The target was an SCP2 domain-containing protein from Archaea, possibly a single domain of a longer chain.

Target sequence: MKSYEILKGYVEKINKDENLKKETKGMKVFQFKNDLGESYYLQFKDDGSAELIMGEHASPTVVLTAKEEDLAAIIDGSMDGTKAFFMGKLKIKGDPFLAQKLVNVVKKLK

The starting design was a minibinder of 75 residues, with two helices joined by a loop.

Starting sequence: SNEEEEEEALRRLREEFKRLWNEFRRFFKEFMSDEGPSMTPEERREARRNFDEFMKELVEQFKKLVRRIREEARQ

Predicted starting complex, target first:
Amino acid sequence: MKSYEILKGYVEKINKDENLKKETKGMKVFQFKNDLGESYYLQFKDDGSAELIMGEHASPTVVLTAKEEDLAAIIDGSMDGTKAFFMGKLKIKGDPFLAQKLVNVVKKLK
Amino acid sequence: SNEEEEEEALRRLREEFKRLWNEFRRFFKEFMSDEGPSMTPEERREARRNFDEFMKELVEQFKKLVRRIREEARQ
Repeated sequence: MKSYEILKGYVEKINKDENLKKETKGMKVFQFKNDLGESYYLQFKDDGSAELIMGEHASPTVVLTAKEEDLAAIIDGSMDGTKAFFMGKLKIKGDPFLAQKLVNVVKKLK
Repeated sequence: SNEEEEEEALRRLREEFKRLWNEFRRFFKEFMSDEGPSMTPEERREARRNFDEFMKELVEQFKKLVRRIREEARQ
């Protein structure tokens, strides 16, 4: 999973950066699903630190679904996530405020 | 006081909602413009549907947050 490996690197950066953790406080759970039957979720702790876990969370606050190649491109920034959403390449369910915050945090990690 | 905290929280939420609302409307306008991607008529209709659905969800989440703030203030 290329998308997972990219996001794993971002999680390491977030956990080492106290300023980023201030921005990620309260960002709960983001579930990712691809077209290959693979899923993983990004969970934020109360201090803003993040954990990336294989599988499905019981009660995610945001669910992001895309083809694996599109998901990897959105996460690494080569495809704009908002444009991908309008084009139907990225499906988002749940809290759009939190979805936008994740997009903003990912942009800072590039 | 709880009442002052409620009013300030609602004010901040309203401001964030307006900012996000305007940001998405601006992005969508650019997306649909000549500077956006080339689209077939069906792709343009789908993009408009996706935008409308997203904006409706944004309103629903805003309403949920308003209710939560008011419920917390009653306690």

The site on the target comprised the helical residues T82, K83, F85, F86, M87, P96, F97 and Q100, with K28, G88, G94 and D95 in loops. All structures and outcomes here were computed, and none was tested by experiment. Each variant was built on the best design so far, the current lead. This was initially the starting design, which had no reliably modelled position on the target.

With E46M, in the binder's second helix, predicted binding stayed about level. Trading a charge for a flexible hydrophobic side chain left the placement uncertain, and the change was dropped.

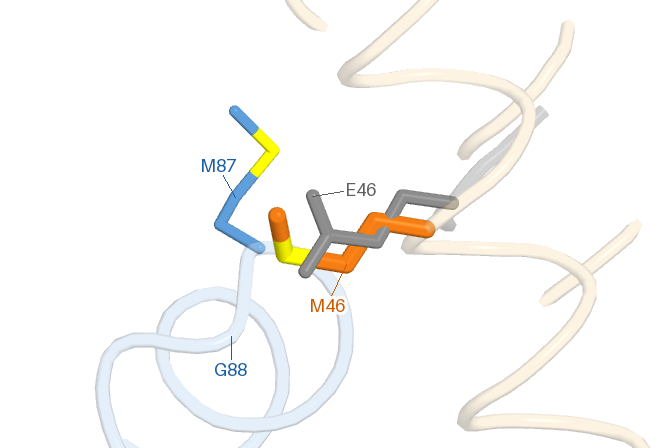
E46M is shown near target M87 and G88, with the old side chain gray, the new one orange and target residues blue. Throughout, dashed lines are the polar contacts of just the one model drawn; the discussion ignores those that don't recur across predictions.

For the L58V variant, predicted affinity was much the same as the lead's. The smaller, branched side chain in the second helix brought no definite docking, so leucine stayed.

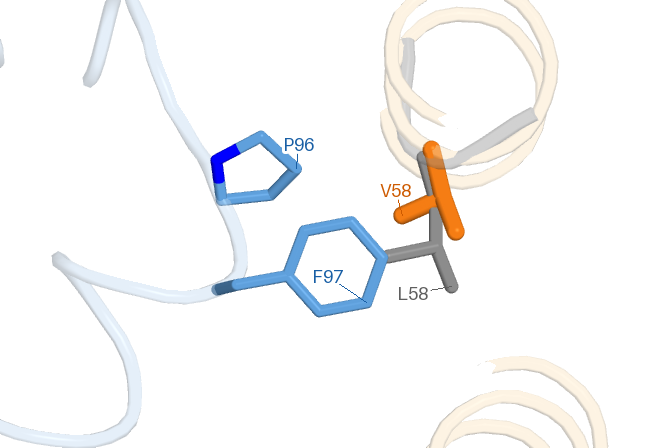
L58V is shown with target P96 and F97.

A47E was expected to weaken binding. It put a longer, charged side chain on the second helix, but with neither design dependably placed, no contact could explain the loss.

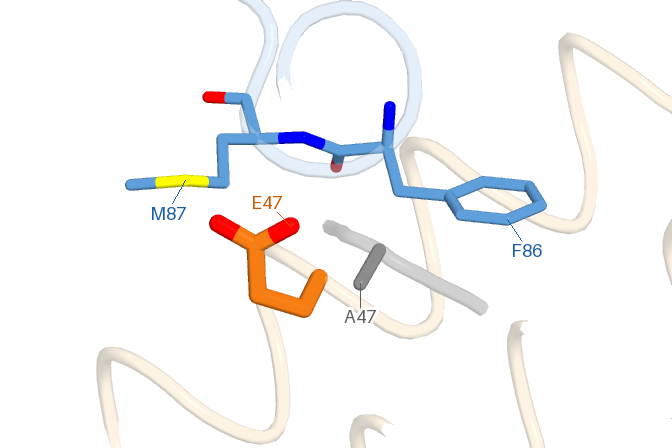
A47E is shown with target F86 and M87.

Against the current lead, the N50T variant roughly tied on predicted affinity. Replacing an amide with a hydroxyl-bearing side chain in the second helix left the complex unresolved, and asparagine was retained.

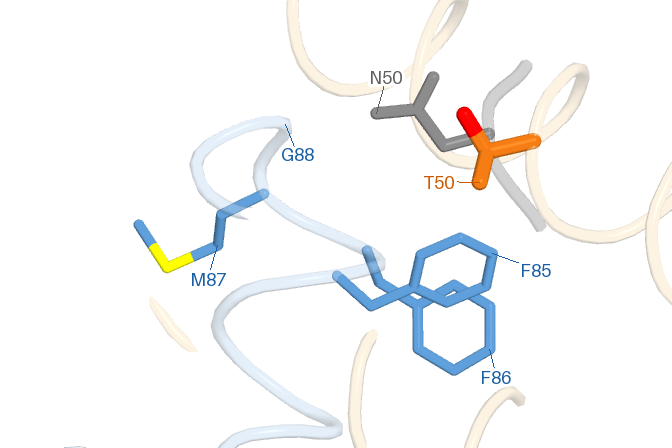
N50T is shown with target F85, F86, M87 and G88.

F28D, in the binder's first helix, was about neutral for predicted binding and was not kept. With no settled interface before or after, the tie said little about the aromatic ring's value.

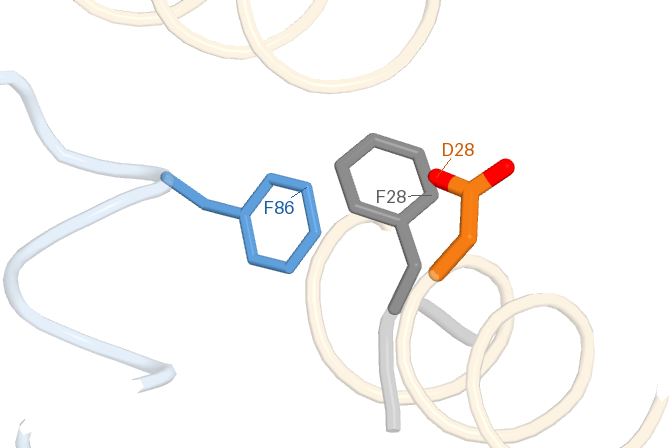
Binder F28D is shown with target F86.

Given E46F and A47W together, predicted binding dropped. Two large aromatics on the second helix yielded no trustworthy arrangement, and their effects could not be separated.

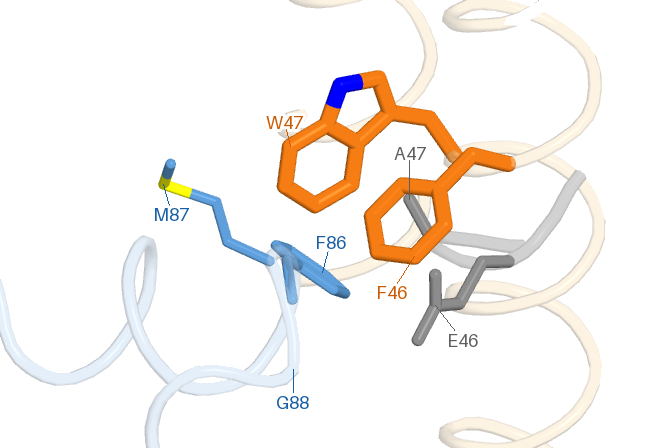
E46F and A47W are shown with target F86, M87 and G88.

For the F24M variant, predicted affinity rose greatly. The binder now took a definite position, with M24 of the first helix packed against target F86. Methionine is hydrophobic but more pliable than phenylalanine, and it may have fitted beside the target's ring where a rigid ring could not. This variant became the current lead.

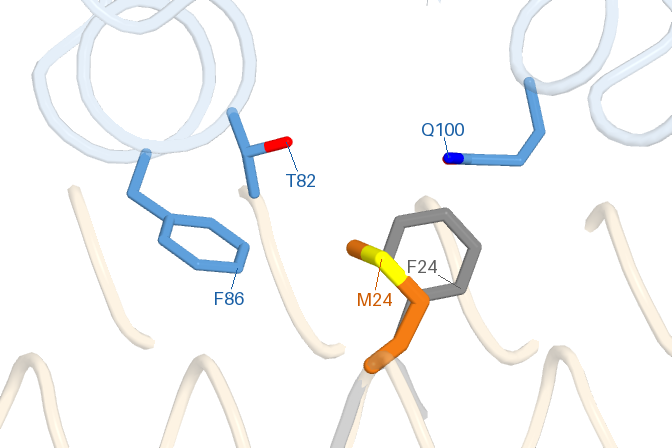
F24M is shown with target T82, F86 and Q100.

F28V with E57S was expected to weaken binding. Valine still lay against target F86, as phenylalanine had. In the second helix, E57 had grazed target G94 and P96, whereas serine reached only P96. The shorter side chains may have covered less of the target, though neither could be blamed alone, and both were discarded.

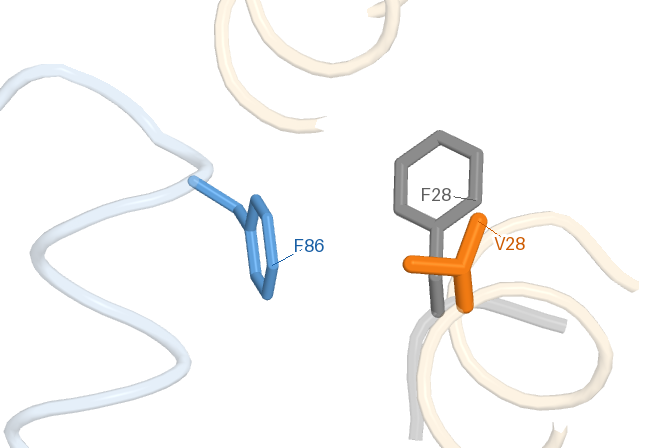
Binder F28V is shown with target F86.

Against the current lead, the A47D variant lost heavily on predicted affinity. Alanine had rested on target F86, and with aspartate the binder no longer docked reliably. A carboxylate is costly to bury against a nonpolar ring, and a larger side chain may also have lacked room, which fitted the earlier glutamate result.

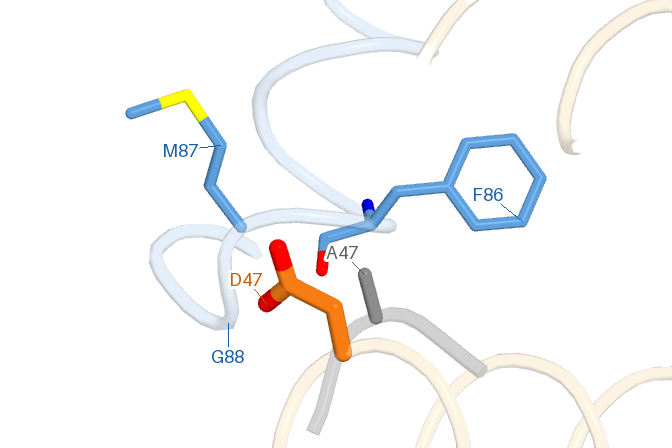
A47D is shown with target F86, M87 and G88.

Together, F28H and E46L severely hindered predicted binding. Binder F28 had packed against target F86, but histidine held no lasting contact. Leucine at 46 skimmed target F86, M87 and G88 as glutamate had, while losing a faint contact with K91. The lost ring packing was the likelier cause, although this pair could not establish that.

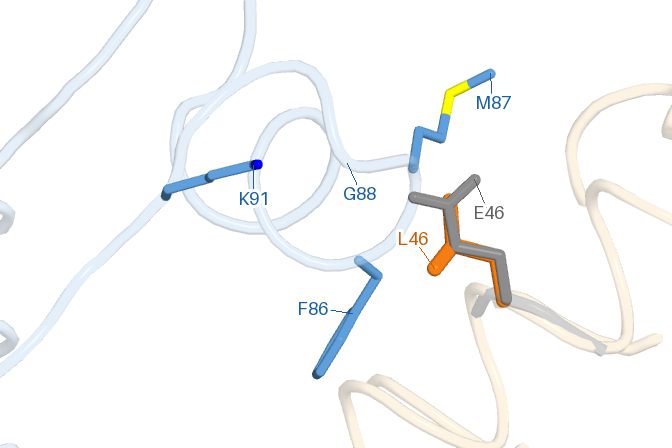
E46L is shown with target F86, M87, G88 and K91.

With E35D and Q61T, predicted binding rose. Binder residue 35, in the loop, had no persistent target contact in either form. In the second helix, Q61 had hydrogen-bonded to target D95 and packed against D95, P96 and F97, while threonine kept only the latter two contacts. Binder M39 also lost its packing on target M87. Threonine's compact shape may have suited the nonpolar P96 and F97, but the contacts did not explain the gain or assign it to either change. Both were carried forward.

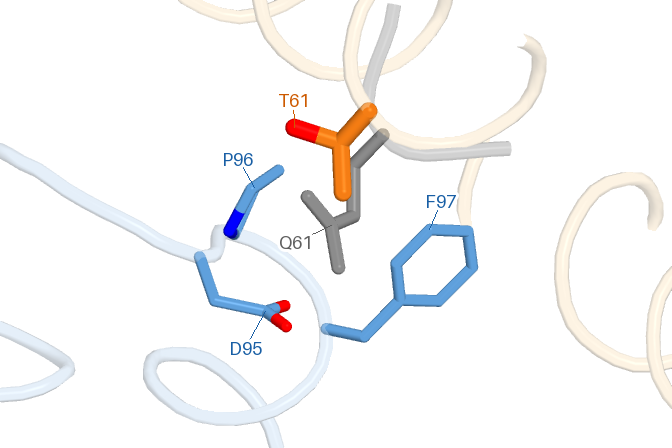
Q61T is shown with target D95, P96 and F97.

For the E23D variant, predicted affinity rose above that of the lead. Glutamate in the first helix had just brushed target Q100, and the shorter aspartate made no sustained contact. No new interaction accounted for the improvement. The variant became the current lead.

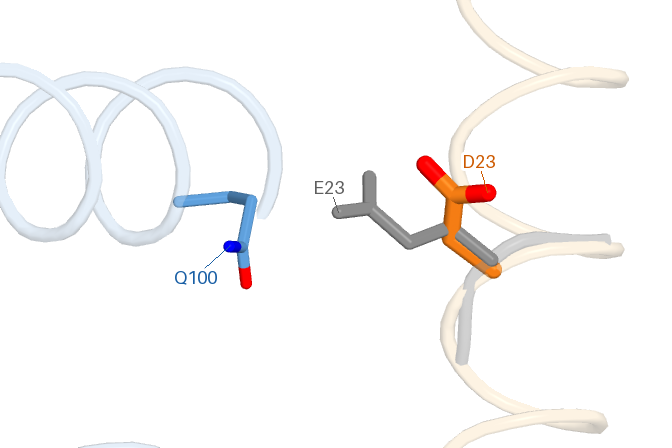
E23D is shown with target Q100.

E16F was expected to weaken binding greatly. Glutamate in the first helix had packed against target F97, and phenylalanine touched both F97 and K101. The added contact did not explain the loss, although a bulky ring may have fitted poorly there, or the negative charge may have been useful near the lysine. Glutamate stayed.

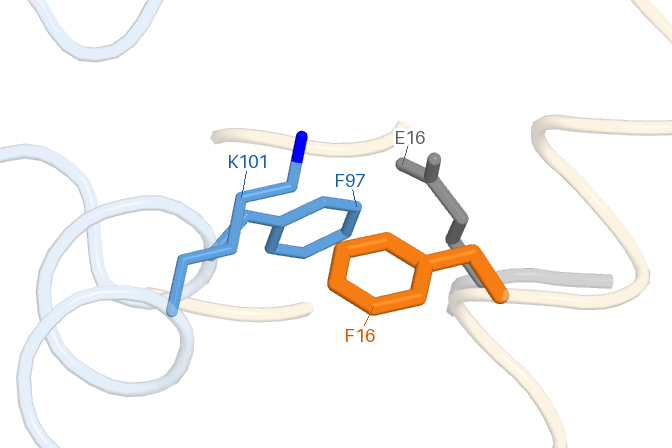
E16F is shown with target F97 and K101.

Against the current lead, the A47M variant lost by a wide margin on predicted affinity. Methionine reached target M87 as well as F86, and binder F27 gained packing on target K83. However, binder M24 lost its contact with F86, and binder N50 lost both its packing on F85 and its hydrogen bond to that residue's backbone. The longer side chain seemed to shift the interface. Since charged and hydrophobic replacements had both fared badly, position 47 probably depended on being small.

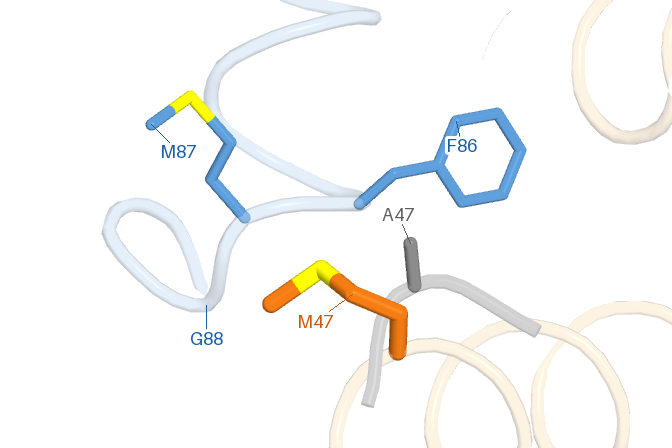
A47M is shown with target F86, M87 and G88.

On its own, F28H strongly hindered predicted binding. Close packing against target F86 dwindled to a glancing touch, and new contacts from binder F27 to target K83 and binder M39 to target M87 did not compensate. Histidine is smaller and more polar than phenylalanine, so once the binder was docked, this position appeared to need a substantial nonpolar surface.

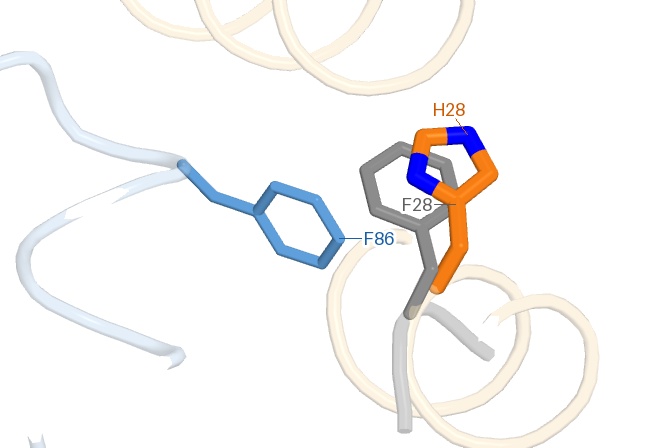
Binder F28H is shown with target F86.

Given F28H and M55Q, predicted binding dropped sharply. Histidine lost hold of target F86, while position 55 in the second helix had no regular target contact before or after. Binder A47 lost its packing on F86, N50 shifted its packing from F85 to F86, and binder F27 and T61 gained contacts with target K83 and D95, respectively. F28H alone had caused a large loss, so the effect of M55Q remained unclear.

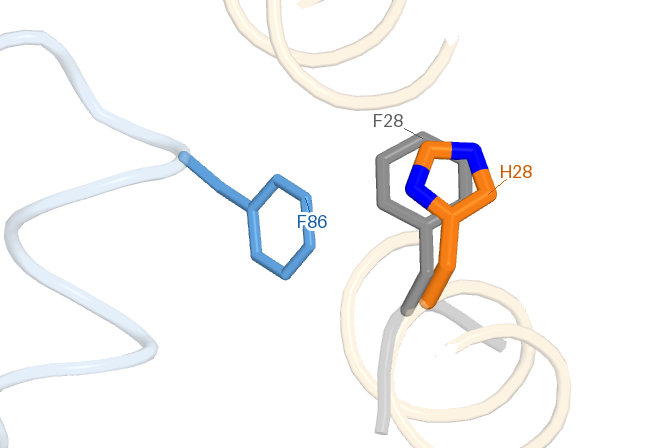
Binder F28H, from the variant also carrying M55Q, is shown with target F86.

For the E57F variant, predicted affinity fell. Phenylalanine packed against target G94 and P96, which glutamate had only skirted, so the contacts did not explain the decline. Serine here had also appeared in a losing variant, leaving open the possibility that the charge was useful. Glutamate was retained.

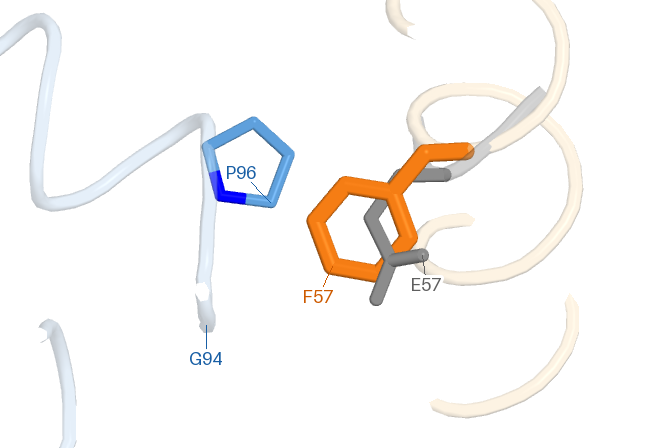
E57F is shown with target G94 and P96.

The best design overall carried E23D, F24M, E35D and Q61T. It had a confidently modelled interface and far better predicted binding than the starting design.

Final sequence: SNEEEEEEALRRLREEFKRLWNDMRRFFKEFMSDDGPSMTPEERREARRNFDEFMKELVETFKKLVRRIREEARQ

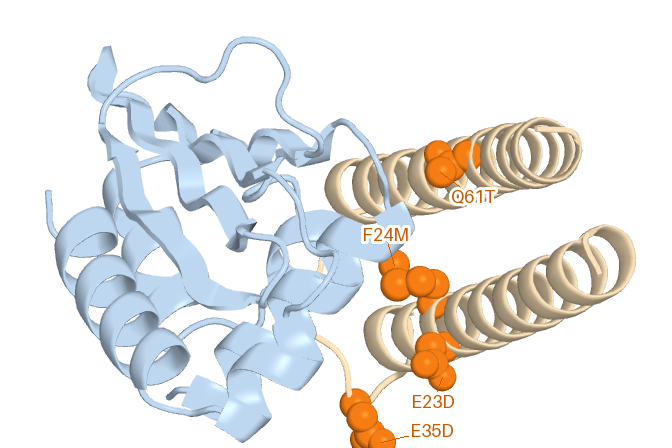
The whole final complex is shown with the target pale blue, the binder pale orange and the side chains that differ from the start as orange spheres.

The predictions favored a binder that covered two largely nonpolar patches. Target F86 was surrounded by binder M24, F27, F28, F31, A47 and F51, with M24 and F27 also reaching T82, and F31 reaching K83 and M87. Binder N50 hydrogen-bonded to the backbone of target F85 and F86, while F54 spanned F85 and P96. At the second patch, target F97 met binder E16, F17, L20, L58, T61, F62 and L65, with L58 and T61 also on P96 and L20 on Q100. Many of these positions were never varied, and binder R68 remained close to the like charge of target K28.

The clearest predicted preferences were for flexible methionine at binder position 24, phenylalanine at 28 and small alanine at 47. Aspartate was favored at 23, and threonine at 61 in combination with aspartate at 35. The predictions disfavored bulk or charge at 47, histidine at 28, and phenylalanine in place of glutamate at 16 or 57. On this surface, a side chain that touched more of the target was often predicted to bind less well.